Replacements in a nanobody modelled against biotin carboxyl carrier protein

The target was the biotin carboxyl carrier protein of bacterial acetyl-CoA carboxylase.

Target sequence: MGTFYRASAPGEKPLVEVGQKVKPADVVCVIESMKIFTELRSDQGGTVIKILADDEEAVMKNQELIEIDID

Starting nanobody (numbered sequentially along the chain): QVQLQESGGGLVQAGGSLRLSCAASGRGSHFIGMGWFRQAPGKEREFVAAINRFTGSTKYVDSVKGRFTISRDNSKNTVYLEMNSLKPEDTAVYYCGAANAYDDDEEYTLPADYWGQGTQVTVSS

Backbone model:
């Protein structure tokens, strides 16, 4: 379980939006669990088609967060 | 490729001040944790300071507390080390490090995967 953040810091723009192209290693979100902050990065290039959680939402360990249509 | 570019090093008298900058650039160069390490000749690289770029939380090695301040400018993808009341024992090459994770509760560490080339700081007596 952790907290899903759409931005790299509070008050900043979301790291990705629906329709945005991403490349491998681009940061797509931040997860915080027990004061450990971790950047999640895309494995592959593609286009963001859905964001499945809200900013600051509590999320489960295996919950899908961002759906990407792979190039 | 990710690059970390340090600047601001130099020669200064004891009691003096310097401000180091580390600008991150390149694809994927946005890091949750950034910080500074230093290495004096014949010594191992040691942790100096780190900042959580999400929260602004900071950590310092005990020998620099009260003298050094780490800060961030997220809009420039840059972190700074303001060094005051410098001592000859602060003489070292200072390296910027960057990490994909940051533990706010762990002291004296940053799990850096990326490093700059280093900038020399020399403090004369």
């Amino acid at each position: 379980m952790g907290t899903f953040y759409r931005a790299s810091a509070p008050g900043e723009k979301p790291l990705v939006e629906v329709g945005q192209k991403v490349k491998p290693a681009d940061v797509v979100c931040v997860i915080e669990s027990m004061k450990i902050f971790t950047e999640l990065r895309s494995d592959q290039g593609g286009t963001v088609i859905k964001i499945l959680a809200d900013d600051e939402e509590a999320v489960m360990k295996n919950q899908e967060l961002i759906e990407i249509d792979i190039d | 490729q990710v690059q970390l570019q340090e600047s601001g090093g130099g020669l200064v008298q004891a009691g003096g001040s310097l401000r180091l900058s580390c600008a991150a650039s390149g694809r994927g160069s946005h890091f949750i944790g950034m910080g500074w390490f230093r290495q004096a000749p014949g010594k191992e690289r040691e942790f100096v300071a780190a900042i959580n770029r999400f929260t602004g939380s900071t950590k310092y090695v005990d020998s620099v507390k009260g003298r050094f301040t780490i800060s961030r400018d997220n809009s420039k993808n840059t972190v700074y080390l303001e060094m005051n009341s410098l001592k000859p024992e602060d003489t070292a090459v200072y390296y910027c490090g960057a990490a994909n994770a940051y533990d706010d509760d762990e002291e004296y560490t940053l799990p850096a995967d990326y490093w700059g080339q280093g900038t020399q700081v020399t403090v004369s007596s």

All structures and binding outcomes here are computed predictions, and none rests on an experimental measurement.

1. H30K/N100S scored about level with the starting design, which remained the running best. In CDR1, H30 had rested against target S8 and made a backbone hydrogen bond to target R41, whereas K30 only grazed the surface. In CDR3, S100 kept the backbone pairing with target E39 and the hydrogen bond to R41, and added further contact with E39. Binder R53 gained a hydrogen bond to target S8 and a salt bridge to target E12, while some packing against target V30 and F37 was lost. These changes may have offset one another.

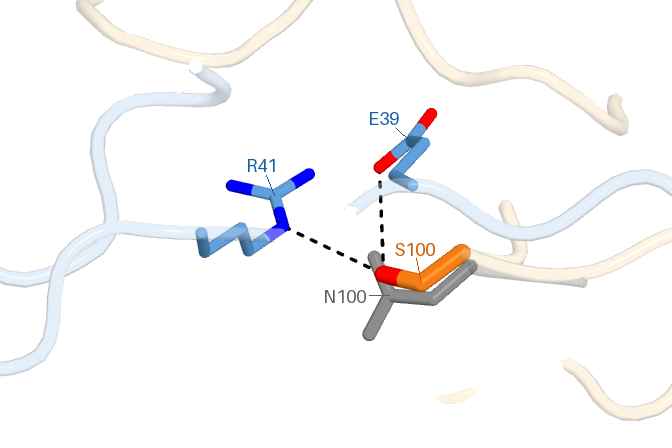
N100S beside target E39 and R41, with the old side chain gray, the new one orange and target residues blue. The close-ups each come from a single predicted structure, whose polar contacts are dashed; the text goes by what most predictions agree on, which may be fewer bonds.

2. With R27Q, predicted binding was stronger, and the variant became the running best. R27, in CDR1, had lain against target K23 and formed a salt bridge with target D26. Glutamine kept the K23 contact and exchanged the salt bridge for a hydrogen bond to the backbone of target P24. A neutral amide may suit this loop because it can donate a hydrogen bond without placing a positive charge beside a lysine.

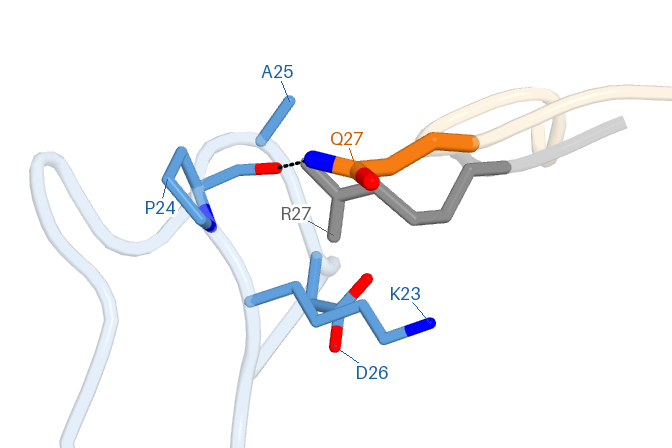
R27Q with target K23, P24, A25 and D26.

3. I32F/Y102N scored far below the running best and was discarded. The variant could not be placed reliably on the target, so only the former contacts offered clues. Binder I32 had fitted against target V30, F37 and E39, with a backbone hydrogen bond to E39, and binder Y102 had paired backbone to backbone with F37. A rigid ring might crowd the isoleucine's site, but the loss could not be assigned to either replacement.

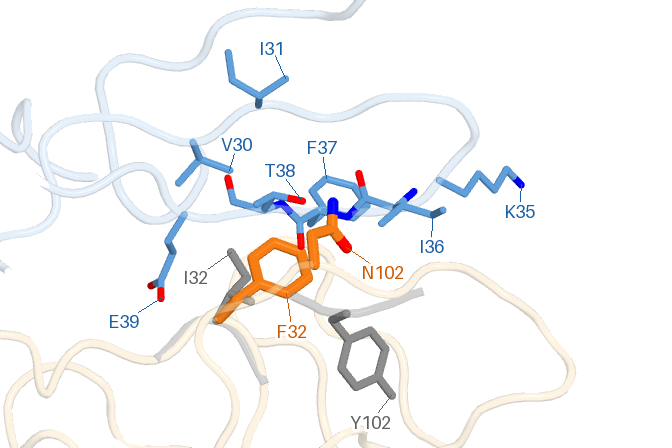
I32F/Y102N laid onto the earlier design's pose, with target V30, I31 and K35 through E39.

4. G28A brought a large predicted loss and was not kept. G28, in CDR1, had hydrogen-bonded through its backbone to target R41, and with alanine no dependable binding arrangement emerged. Glycine takes up little room and allows backbone angles that other residues disfavor. Either property could explain why a single added methyl group was so costly.

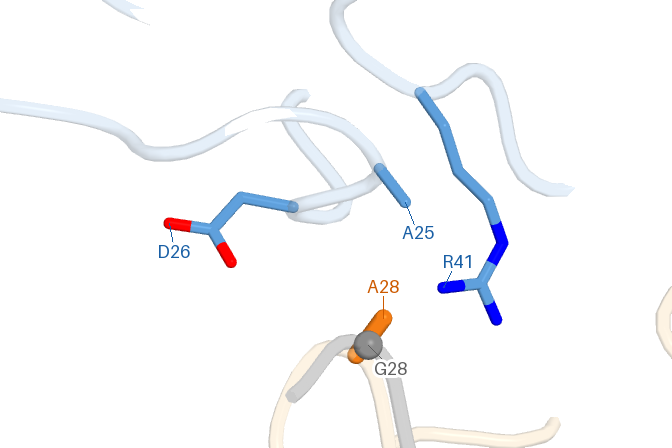
G28A with target A25, D26 and R41.

5. The modelled interface deteriorated sharply with F31D/F54R, leaving the running best unchanged. Binder F31 had only brushed target E39 and R41. F54, in CDR2, had been nestled among target Y5, S8, A9, P10, V30 and F37, a largely nonpolar patch well matched to a phenyl ring. Burying a charged arginine there would probably be unfavorable, although the variant's position was too uncertain to inspect and F31D may have contributed.

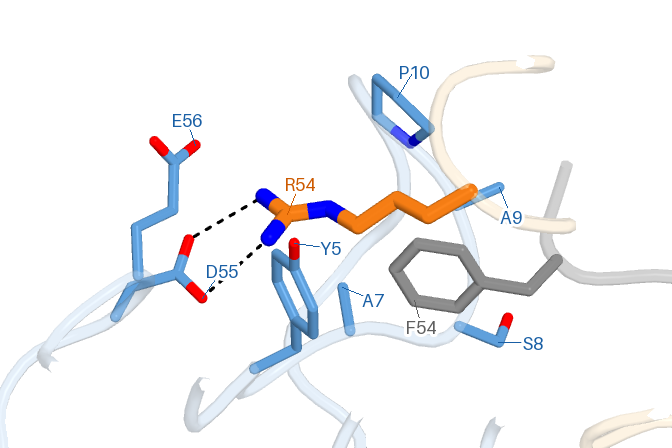
F54R with target Y5, A7, S8, A9, P10, D55 and E56.

6. Predicted binding was much weaker for F31N/I32E, which was set aside. No convincing complex was obtained. Glutamate at binder position 32 would bring a negative charge to the nonpolar target residues V30 and F37, and close to the like-charged E39. Removing the F31 ring might also have unsettled CDR1, despite its marginal contact with the target.

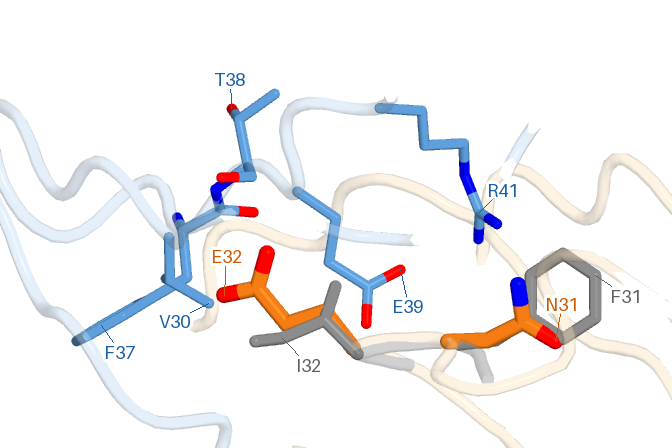
F31N/I32E laid onto the earlier design's pose, with target V30, F37, T38, E39 and R41.

7. I32M/F54Y gave a large predicted loss and was dropped. Both replacements were chemically conservative, yet the nanobody no longer had a well-defined position on the target. I32 and F54 had both touched target V30 and F37, so the pair altered one hydrophobic cluster from two sides. Methionine is longer and more flexible than isoleucine, and tyrosine adds a hydroxyl that needs space and a polar partner. A close-fitting cluster might not accommodate one or both.

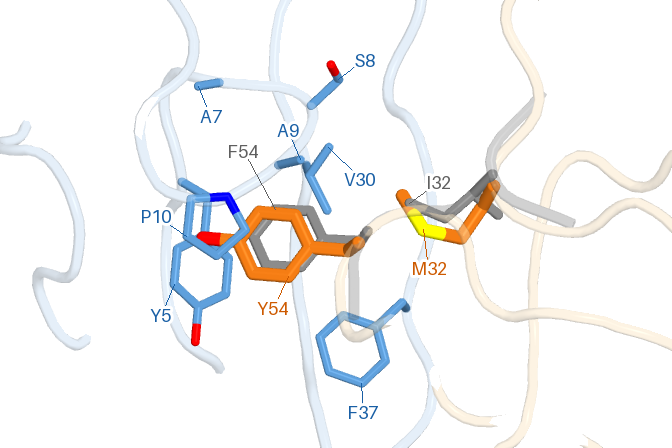
I32M/F54Y with target Y5, A7, S8, A9, P10, V30 and F37.

8. F31K/R53I also fell far below the running best and was not retained. The original residues had made only glancing contacts, binder F31 with target E39 and R41, and binder R53 with target S8 and A9. Those contacts did not explain why the modelled placement became unreliable. One or both residues may help to shape the loops that present I32 and F54.

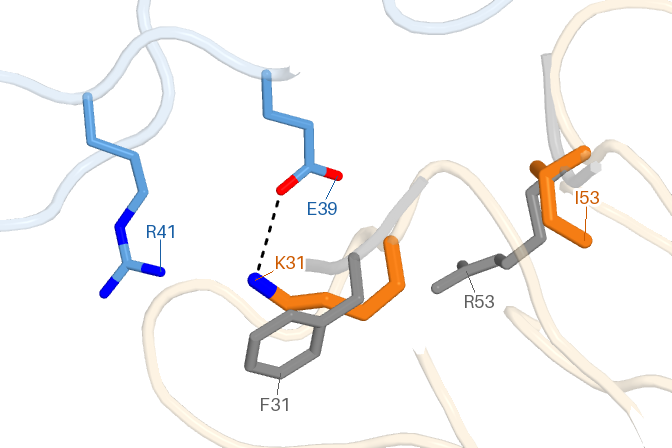
F31K/R53I with target E39 and R41.

9. For F54Y/Y102F, predicted binding was far weaker, and the running best stood. The variant added a hydroxyl in CDR2, removed one in CDR3, and yielded no trustworthy complex. Y102 had bonded to target F37 through its backbone, which phenylalanine could in principle also do. Since F54Y was shared with variant 7, a poor fit of its hydroxyl in the nonpolar patch was a plausible cause, but it was never tested alone.

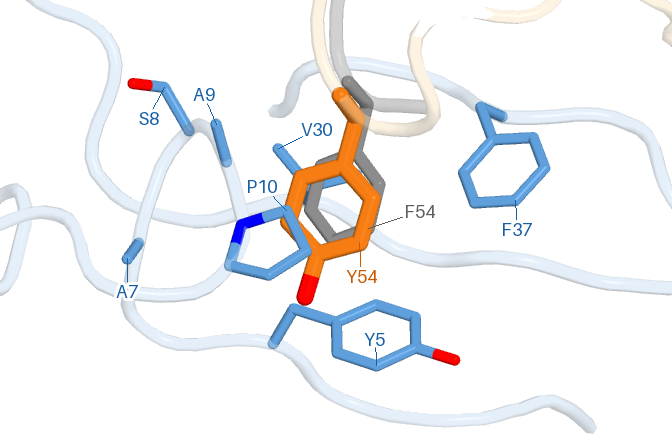
F54Y with target Y5, A7, S8, A9, P10, V30 and F37.

10. D104E/P111D produced a predicted gain and became the running best, with R27Q carried forward. In CDR3, D104 had paired with the backbone of target K35 and lain against both K35 and F37. The longer E104 kept the negative charge, the backbone pairing and the F37 contact, but no longer packed against K35. Neither proline nor aspartate at binder position 111 touched the target consistently. The contacts did not account for the gain, and neither replacement could be credited alone.

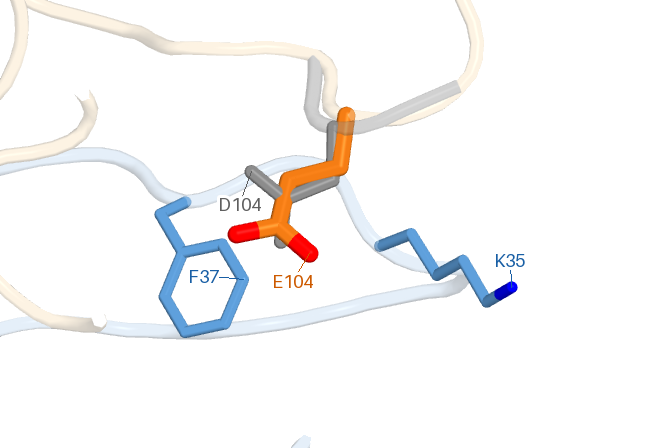
D104E with target K35 and F37.

11. Q27Y/E104W scored far below the new running best and was discarded. Bulky aromatic residues replaced flexible polar ones in two separate loops, and the binding geometry became uncertain. Tyrosine may have been unable to reproduce the hydrogen bond from Q27 to the target P24 backbone. Tryptophan removed a negative charge near target K35 and might have disturbed the backbone pairing there.

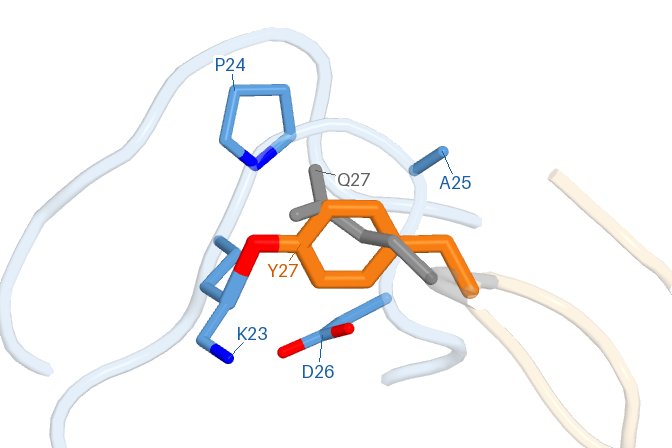
Q27Y with target K23, P24, A25 and D26.

12. A large predicted loss followed I32R/N52F, which was not carried forward. No credible placement was found. Arginine at binder position 32 might in principle pair with target E39, but it would also put a long, charged group where isoleucine had met V30 and F37. N52, in CDR2, had been only in slight contact with target F37, and a phenyl ring there could have crowded the same cluster.

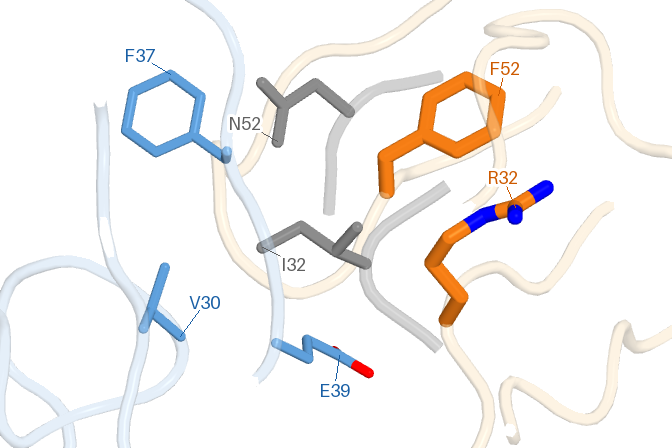
I32R/N52F with target V30, F37 and E39.

13. With E104V alone, the modelled interface deteriorated greatly, so glutamate was kept. Valine still paired with the backbone of target K35 and lay against K35 and F37, but the neighboring binder residue D105 lost its packing against K35. This modest change did not fully explain so large a loss. An acidic residue may be preferred near the lysine, or the branched valine may have strained the loop.

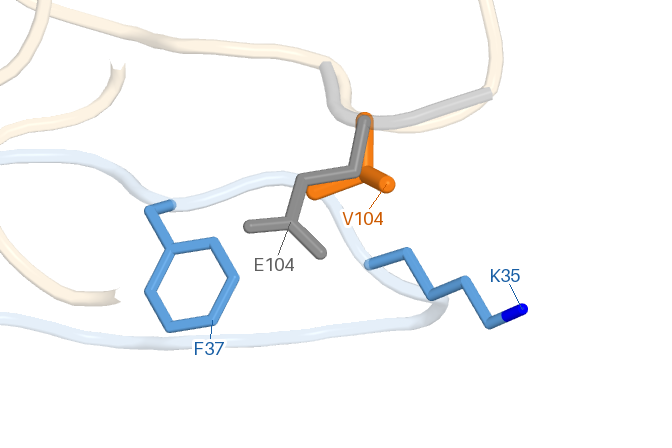
E104V with target K35 and F37.

14. F31S/Y102S made predicted binding much weaker and was dropped. Two aromatic side chains became small polar ones, and the complex could no longer be modelled with confidence. F31 had been marginal to the interface and Y102 had bonded to target F37 through its backbone, so the rings may matter mainly for supporting their loops. Every variant altering either position had lost heavily, though always with a second replacement present.

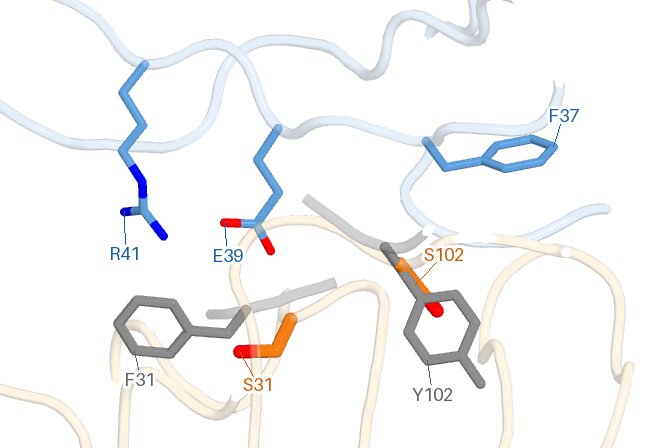
F31S/Y102S with target F37, E39 and R41.

15. D105Q left predicted binding essentially unchanged and did not displace the running best. D105, in CDR3, had both rested against target K35 and formed a salt bridge with it. Glutamine kept the packing without the charge pairing. The salt bridge therefore appeared to contribute little, as is common where water competes for exposed charges.

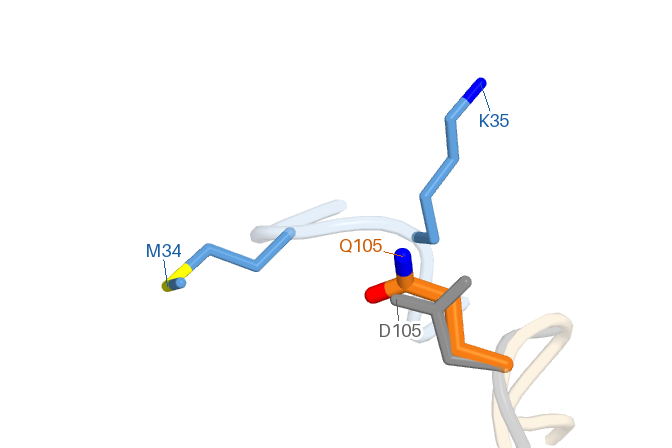
D105Q with target M34 and K35.

16. H30R scored below the running best and was not adopted. In that design, binder H30 hydrogen-bonded to target E39 and, through its backbone, to R41. Arginine kept the backbone bond but lost the one to E39, instead hydrogen-bonding to target S8 and lying against S8 and V27. The added contacts apparently did not compensate, and the compact histidine may fit this spot better. Lysine had caused no net change in variant 1, but there it was accompanied by N100S.

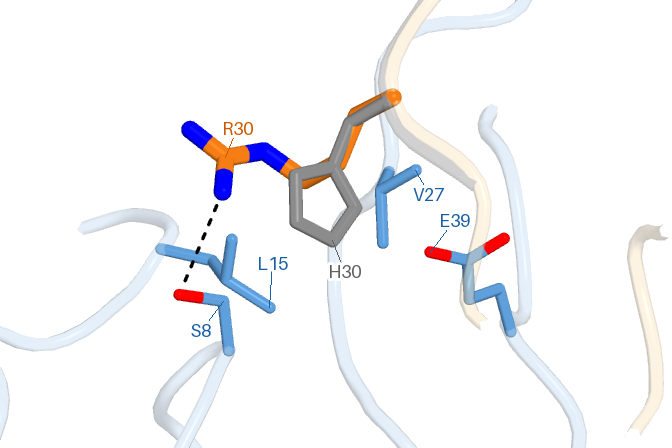
H30R with target S8, L15, V27 and E39.

The best design overall was variant 10, carrying R27Q/D104E/P111D. Its predicted binding was much stronger than that of the starting nanobody, and its interface was modelled with moderate confidence.

Final nanobody: QVQLQESGGGLVQAGGSLRLSCAASGQGSHFIGMGWFRQAPGKEREFVAAINRFTGSTKYVDSVKGRFTISRDNSKNTVYLEMNSLKPEDTAVYYCGAANAYDEDEEYTLDADYWGQGTQVTVSS

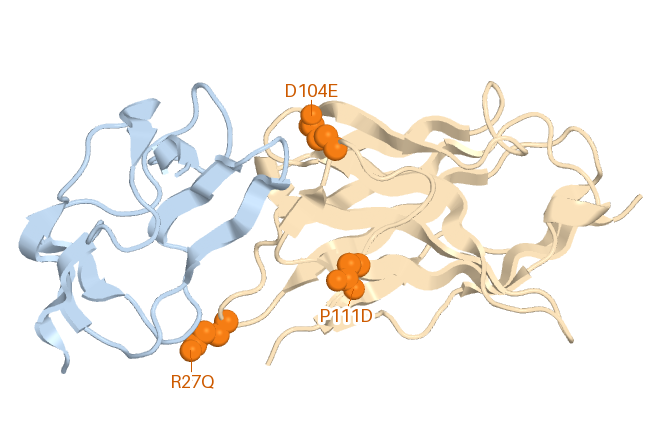
The final complex, with the target pale blue, the binder pale orange and side chains that differ from the start shown as orange spheres.

The predictions favored a binder that followed the target backbone from K35 to E39, with main-chain hydrogen bonds from CDR3 residues N100, Y102 and E104, while binder I32 and F54 covered the nonpolar surface around target V30 and F37. Isoleucine and phenylalanine were the preferred side chains at those two positions, since even conservative alternatives lost heavily, although all were tested in pairs. In CDR1, the predictions favored neutral glutamine at 27 beside target K23 and P24, glycine at 28 against R41, and histidine over arginine at 30. Near target K35, they favored an acidic residue at binder position 104, where glutamate gained together with P111D, while position 105 accepted either aspartate or glutamine. They argued against alanine at 28, valine at 104, and charge or extra bulk in the hydrophobic cluster, and suggested caution in replacing F31 or Y102, whose side chains may matter more than their direct contacts implied.